# Redesigning a minibinder against a fibronectin type III domain

The surface this binder covers is mostly a face of β-strands, where aromatic side chains lie beside small polar ones and positively charged arginine and lysine. It belongs to a fibronectin type III domain protein from [Eubacterium] siraeum CAG:80. The binder is a helical protein of 81 residues. Every structure and binding outcome here is computed, and none comes from measurement.

Target sequence: MRIAGKTRIPNVAKFTGSAVSASAVKLDWSKNDKATGYVIEQYKGGRWTEIKAVDNDVTEITVEGLAKGTAYTFRIKSVKTVDGADKSSEYASVKVKTAE

Starting binder: GPLPEPSEDERNDFRSMVRTSVNFDPKYAEHLKALAKAAHGSEAARRRALAGLDENDQGMFMDMVEKYPEYFKDYIDKELQ

Predicted structure:
């Protein structure tokens, strides 16, 4: 898969968020067979902050410590490390609200 | 020097954020259209367009429109007409 001016691995598909509780949300996505892992970021404090990096056998996480009834924005990219070379996908984003 | 246009990655991230926000709550479309109308206006006009959204969302969209007002307006006008 090529994107203009770069060789990239495919983007993460079906990136979804759902409330688990008033303090937690679940993020889940489809496995990308071209990836060796994923990086998940949260938008907070005016910037994207990495909150988790996981291996390709992980397709869901729970984000805890959140405020109740609050909308949060996350993004995910696929990553692949082969022979010391790193490739990544574009990001996919989701917005999800914790329970009240 | 300043960047007159967003990079390919910045464009993709922006488009993803707009779509996820509108999918999350359709009122985001009205706020983003109002922000597009204020893209070349005062900061106060842009803040009024975003008023009522979550504070993080207000900051997120303000950053986008301030960096790339022409791109922001053109994309929103096309996407959310």

All mutations are in the binder. Each variant is built from, and compared with, the best design so far, called the baseline.

## Variant 1

Do Glu8→Leu, Asp54→Ser and Asn56→His together make predicted binding tighter, looser or the same?

Looser, and the variant has no reliable pose. In the baseline, Glu8 in helix 1 sits near the target's like-charged Glu90. Asp54, in a loop, grazes target Ala71, and Asn56 in helix 4 grazes Tyr43 and Gly45. These marginal contacts do not explain the loss, and the starting design stays.

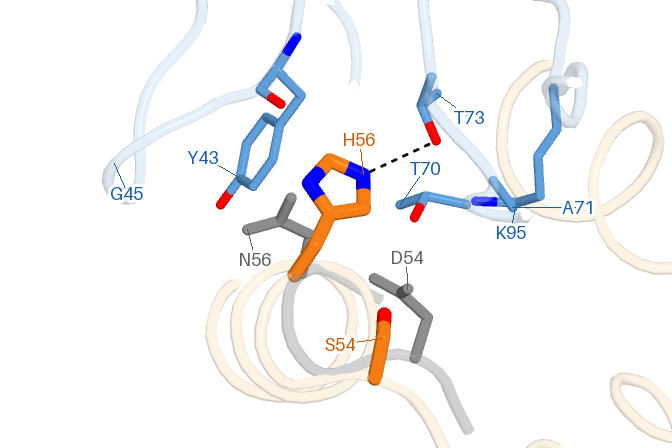
Asn56→His and Asp54→Ser near target Tyr43, Gly45 and Ala71, with old side chains gray, new ones orange and target residues blue. The close-ups each come from a single predicted structure, whose polar contacts are dashed; a bond that most other predictions lack is treated as absent in the text.

## Variant 2

Does Ser16→Asp weaken the modelled interaction?

No, the interaction is predicted to tighten. Ser16, in helix 1, hydrogen-bonds to the backbone of target Ser93. Aspartate keeps that bond, adds another to Ser93 and packs against Ala92 and Ser93. Binder Thr20 trades its bond to the target's Lys95 backbone for packing. The carboxylate probably helps by offering more hydrogen-bond acceptors, and Asp16 joins the baseline.

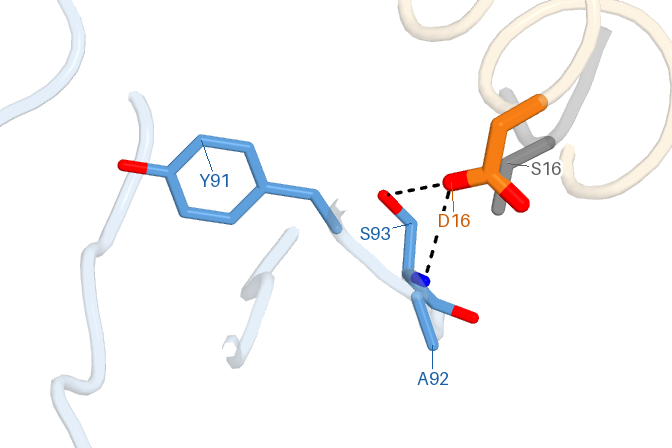
Ser16→Asp beside target Tyr91, Ala92 and Ser93.

## Variant 3

What does Ser21→Asn do to predicted affinity?

It raises it greatly. Ser21, in helix 1, only rests against target Lys95, whereas asparagine hydrogen-bonds to it. Binder Tyr28 also switches from packing to hydrogen bonding with that lysine. The longer amide seems well placed to meet the charged amino group, and Asn21 is carried forward.

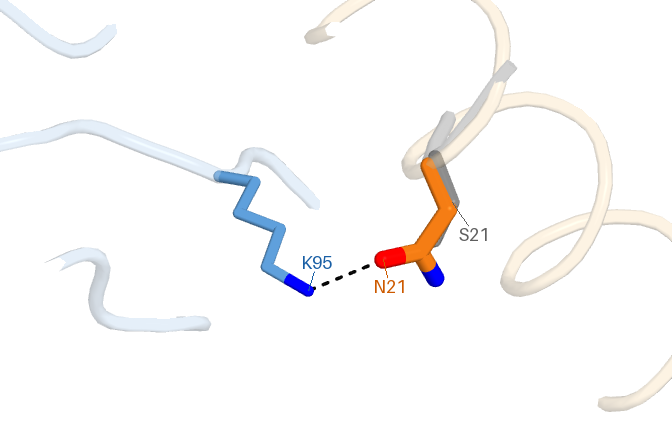
Ser21→Asn beside target Lys95.

## Variant 4

Does the Phe14→Leu variant gain or lose computed affinity?

It loses affinity. Neither side chain at this helix 1 position touches the target steadily, yet the pose shifts. Binder Asp54 gains a salt bridge to target Lys95, but Asn12 leaves target Glu90, and Asp16 loses its contacts with Ala92 and the Ser93 backbone. Phe14 may help position the helix, and it stays.

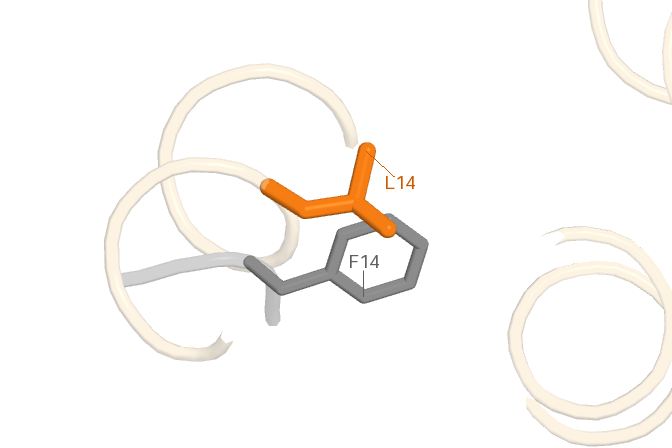
Phe14→Leu, with no target residue close enough to draw.

## Variant 5

Is it true that Asp63→Arg would impair recognition of the target?

No, predicted recognition stays about steady. Asp63, in helix 4, only brushes target Tyr43, and arginine makes no lasting contact. Reversing a charge at the rim appears to matter little here, and the baseline is unchanged.

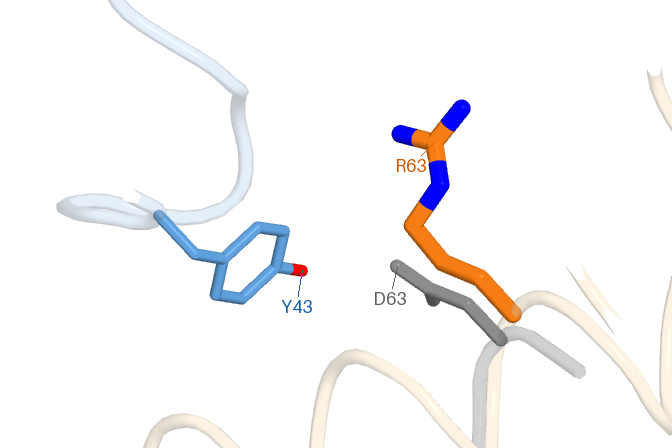
Asp63→Arg near target Tyr43.

## Variant 6

What is the predicted verdict on Thr20→Asn, Phe24→Trp and Asp57→Arg: tighter, looser or the same?

Much looser, with no dependable pose. In the baseline, Thr20 lies along target Ser93 to Lys95, and Phe24 covers Ala71 and Lys95 to Lys97. Asp57, in helix 4, forms a salt bridge with target Lys95. Arginine could repel that lysine and tryptophan could crowd it, but the effects cannot be separated. None is kept.

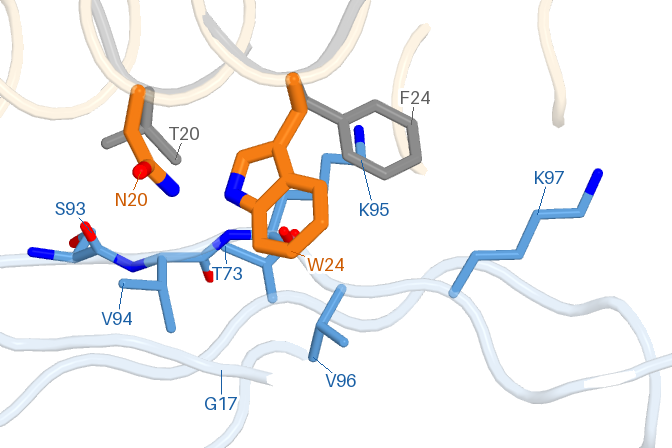
Phe24→Trp and Thr20→Asn, laid onto the baseline pose, near target Ser93 to Lys97.

## Variant 7

Do Asp13→Thr, Tyr28→Gly and Asp57→His weaken the interaction?

Yes, the predicted weakening is severe, and the binder has no convincing placement. The mutations remove the Asp13 salt bridge to target Arg75, along with the Tyr28 hydrogen bond and Asp57 salt bridge to target Lys95. Stripping partners from both positive residues is a plausible cause, though no single mutation can be blamed. The baseline stands.

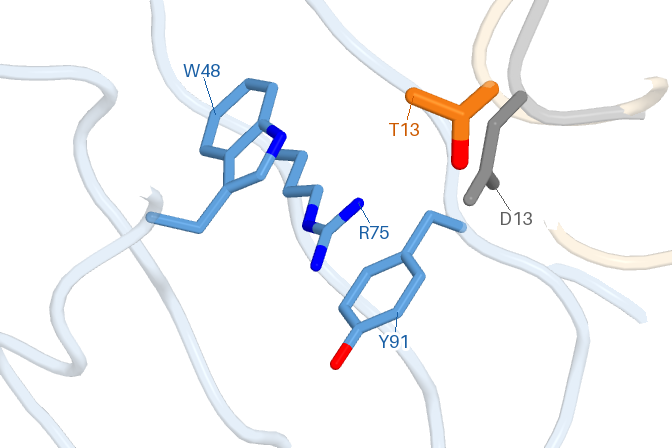
Asp13→Thr, laid onto the baseline pose, near target Trp48, Arg75 and Tyr91.

## Variant 8

How do Asn12→Arg, Thr20→Ala and Asp63→Arg affect modelled affinity?

They raise it greatly. The pose shifts, and position 12 moves from target Glu90 to pack on Tyr91, despite the like charge of nearby Arg75. Ala20 still touches target Ser93 and Val94 but gives up threonine's hydrogen bond and Lys95 contact. Arg63 skims target Tyr43 and Gly46.

Binder Asp13 now packs against target Trp48 and bonds to it through the backbone, while Asp16 settles against Arg75. Binder Glu8 leaves target Glu90, and Asp9 loses its bridge to Arg8. Asp63→Arg did little alone, so the other mutations probably reseat helix 1, but neither is isolated. All three enter the baseline.

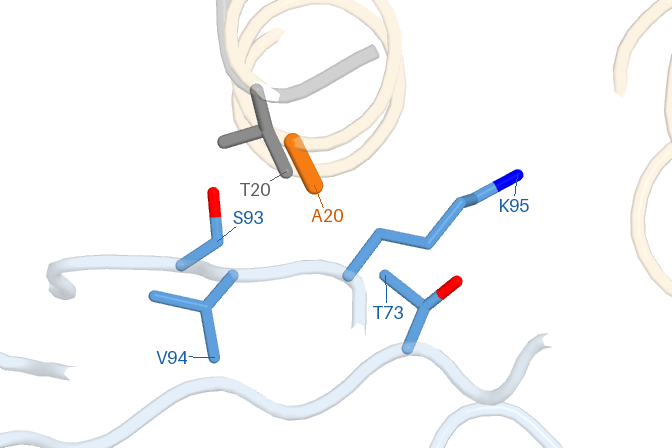
Thr20→Ala near target Thr73, Ser93, Val94 and Lys95.

## Variant 9

Is the Arg63→Ile variant expected to gain or lose affinity?

Neither, as predicted affinity is about the same. Arginine hardly reaches target Tyr43 and Gly46, and isoleucine has no steady contact. Acidic, basic and hydrophobic side chains all seem acceptable at this edge. Arg63 remains.

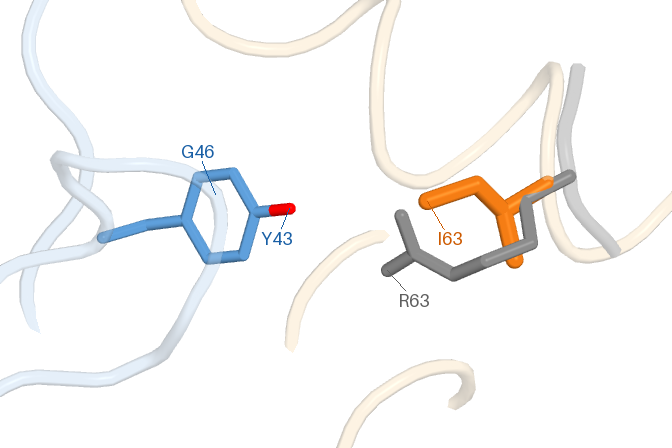
Arg63→Ile near target Tyr43 and Gly46.

## Variant 10

Would Met17→Gln impair recognition of the target?

Yes, predicted recognition is badly impaired. Met17, in helix 1, packs against target Tyr43, Trp48 and Thr73. Glutamine instead hydrogen-bonds to target Ser93, and the pose shifts, costing the binder its Arg12 contact with Tyr91 and its Asp13 bond to Trp48. This aromatic patch appears to need a nonpolar partner, so Met17 stays.

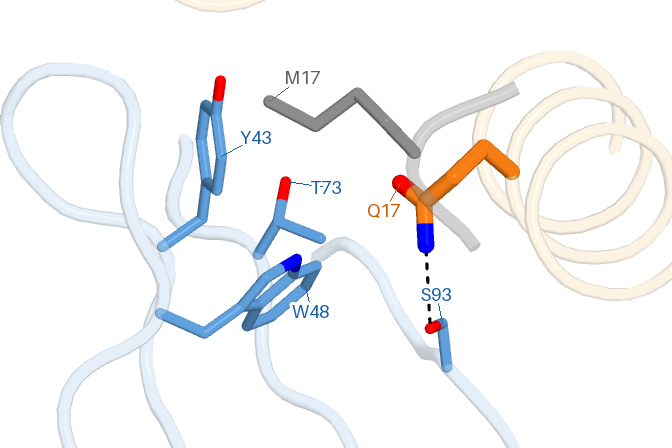
Met17→Gln among target Tyr43, Trp48, Thr73 and Ser93.

## Variant 11

With Asp16→Val, is computed binding tighter, looser or the same?

Looser. By now Asp16 forms a salt bridge with target Arg75. Valine packs on Arg75 and Trp48 and keeps the backbone bond to Ser93, but cannot pair with the charge. Binder Asp13 also loses its bond to Trp48, and Ala20 loses its packing. Hydrophobic contact seems a poor substitute for the carboxylate, which is retained.

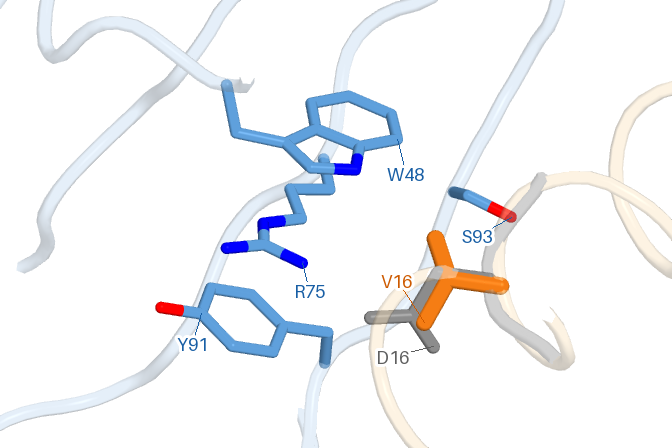
Asp16→Val near target Trp48, Arg75, Tyr91 and Ser93.

## Variant 12

Does Met60→Ile weaken the predicted interaction?

Yes, sharply. Both side chains pack on target Tyr43 from helix 4. At target Lys95, binder Tyr28 gains a hydrogen bond, while Asp54 loses a salt bridge present in the current baseline. These contacts hardly explain so large a drop, though branched isoleucine may fit less well than flexible methionine. Met60 stays.

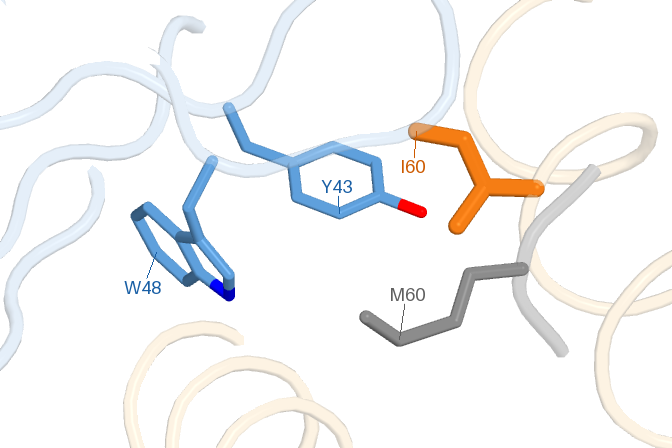
Met60→Ile beside target Tyr43 and Trp48.

## Variant 13

What do Asp13→Tyr, Phe24→Ala and Asp57→Asn do to expected affinity?

They reduce it greatly in the prediction, and no trustworthy pose emerges. Tyrosine puts a bulky neutral ring where Asp13 meets target Trp48 and Arg75. Alanine removes the ring resting on target Lys95, and asparagine removes a charge paired with it. Any of these could contribute, and all are discarded.

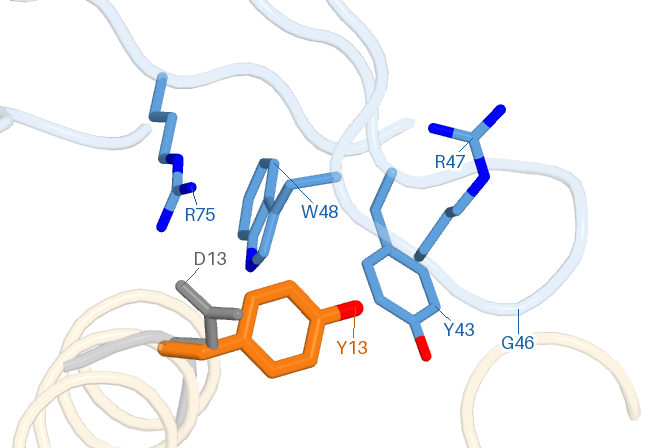
Asp13→Tyr, laid onto the baseline pose, near target Tyr43, Trp48 and Arg75.

## Variant 14

Does the Asn56→Phe variant gain or lose predicted affinity?

It loses affinity. Asn56 lightly touches target Tyr43 and Thr70 to Tyr72. Phenylalanine packs on Tyr43, but binder Asp54 loses its salt bridge to target Lys95. The new aromatic contact may come at the expense of that neighboring charge pair, and the baseline keeps Asn56.

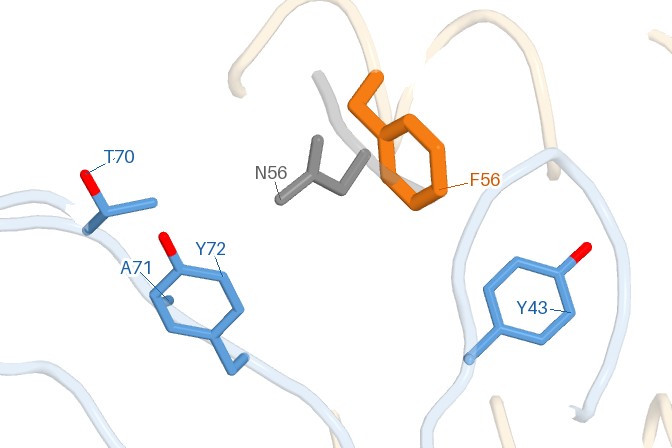
Asn56→Phe near target Tyr43, Thr70, Ala71 and Tyr72.

## Variant 15

Is it fair to say that Ala20→Val would impair recognition?

Yes, modelled recognition suffers greatly. Valine packs on target Ser93 and Val94 just as alanine does, and binder Phe24 gains contact with Ala71. However, binder Arg12 leaves target Tyr91 and Asp13 leaves Trp48. The extra bulk probably stops helix 1 from seating closely, so Ala20 stays.

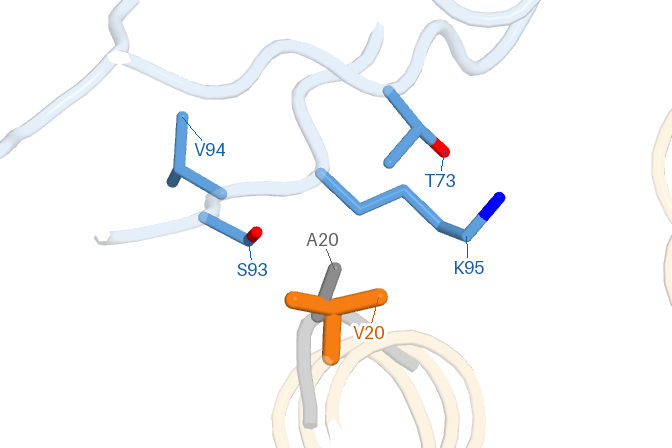
Ala20→Val against target Thr73, Ser93, Val94 and Lys95.

## Variant 16

Do Ala20→Val, Asn21→Tyr and Arg63→His leave predicted binding tighter, looser or the same?

Much looser. Val20 extends its packing to target Lys95. Tyr21 packs on that lysine and bonds to Thr73, replacing asparagine's bond to Lys95, while His63 has no steady contact. The Arg12 contact with target Tyr91 and the Asp13 bond to Trp48 vanish again. Valine alone does similar harm, so tyrosine's own effect is unclear. The baseline holds.

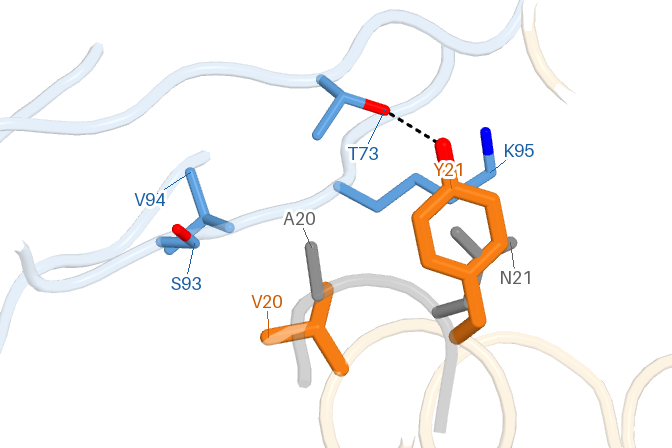
Ala20→Val and Asn21→Tyr near target Thr73 and Ser93 to Lys95.

## Variant 17

Does Ala20→Arg weaken the interaction?

Yes, it is predicted to weaken greatly. Arginine packs on target Thr73 and Ser93 and hydrogen-bonds to Ser93, but leaves Val94, and the pose shifts. As with valine, binder Arg12 loses target Tyr91 and Asp13 loses its bond to Trp48. Two very different side chains giving similar losses suggests that size is the problem. Ala20 is retained.

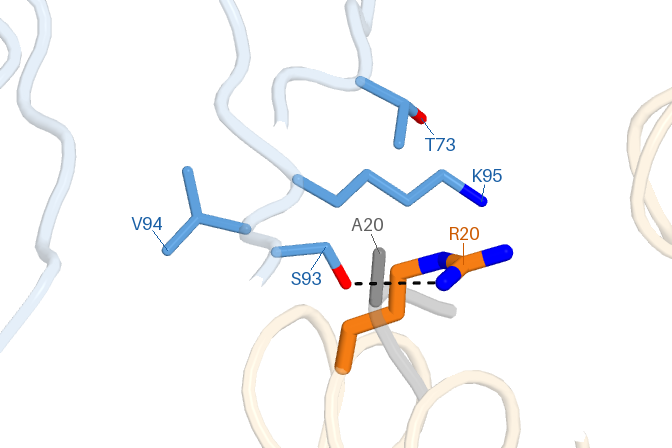
Ala20→Arg near target Thr73, Ser93, Val94 and Lys95.

## Variant 18

What happens to computed affinity with Arg12→Trp, Asp13→Ser and Met17→Arg?

It falls steeply. In a shifted pose, Trp12 packs on target Glu90 and bonds to the Tyr91 backbone, and Ser13 has no steady contact. Arg17 keeps target Tyr43 and Trp48 but loses Thr73. Binder Asp16 also parts from target Arg75, so both salt bridges to it are gone. That may explain the drop, although the mutations share the blame. None is adopted.

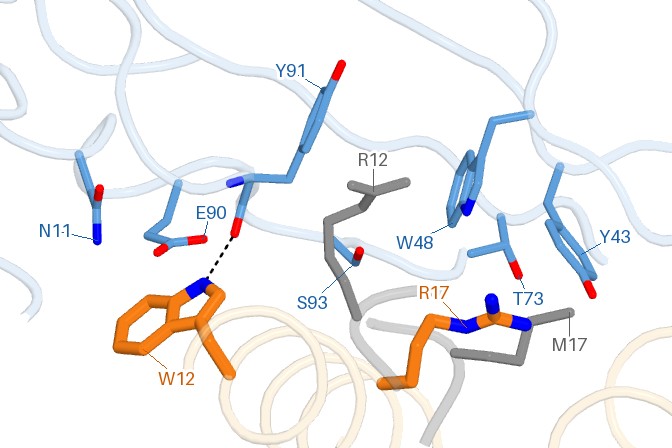
Met17→Arg and Arg12→Trp near target Tyr43, Trp48, Glu90 and Tyr91.

## Variant 19

Does a variant with Asp25→Glu, Tyr28→Val and Lys37→Arg gain or lose predicted affinity?

It loses affinity. Position 25, in a loop, and position 37, in helix 2, have no steady target contact before or after. Tyr28, also in helix 2, packs on target Lys95, and the shorter valine does not. Binder Phe24 gains contact with target Ala71. Losing the tyrosine is the likeliest cause, though it is not tested alone. The baseline is unchanged.

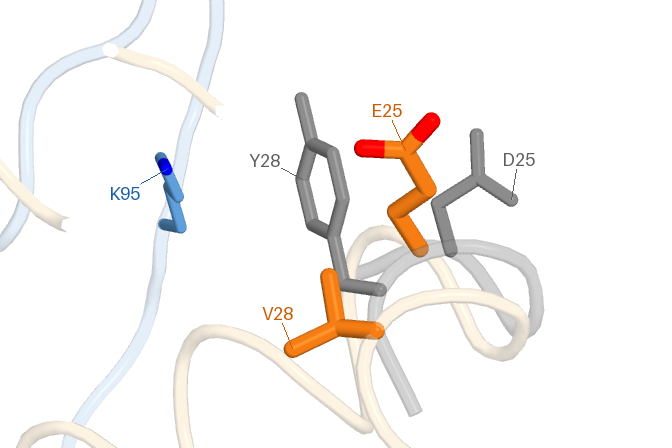
Tyr28→Val and Asp25→Glu near target Lys95.

## What this target wants from a binder

The best design is variant 8, which carries Asn12→Arg, Ser16→Asp, Thr20→Ala, Ser21→Asn and Asp63→Arg. It is predicted to bind far better than the start, with a confidently modelled interface.

Final binder: GPLPEPSEDERRDFRDMVRANVNFDPKYAEHLKALAKAAHGSEAARRRALAGLDENDQGMFMRMVEKYPEYFKDYIDKELQ

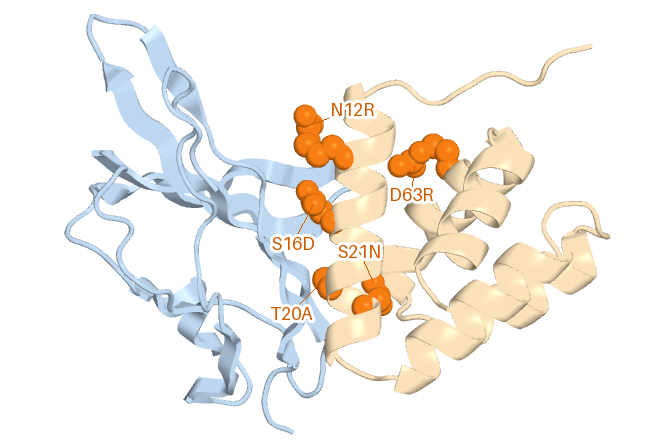
The final complex, with the target pale blue, the binder pale orange and the side chains that differ from the start as orange spheres.

The predictions favor surrounding two positive target residues with partners. Target Arg75 pairs with binder aspartates at 13 and 16. Target Lys95 takes a hydrogen bond from Asn21, aromatic packing from Phe24 and Tyr28, and salt bridges from Asp54 and Asp57. Positions 16 and 21 have single-mutation support, while the others were changed only in combination.

The predictions also favor methionine at binder positions 17 and 60 against the target's aromatic patch, with both on Tyr43 and Met17 also on Trp48. Position 20 needs a very small side chain over target Ser93 and Val94, which appears to let Asp13 reach Trp48 and Arg12 reach Tyr91. Phe14 is worth keeping despite having no steady target contact, whereas position 63 tolerates varied chemistry.

The modelled results argue against bulk at 20, a polar residue at 17, isoleucine at 60, phenylalanine at 56, and removing the acids that face target Arg75 and Lys95. A new local contact is not expected to help if it unseats the rest of the interface.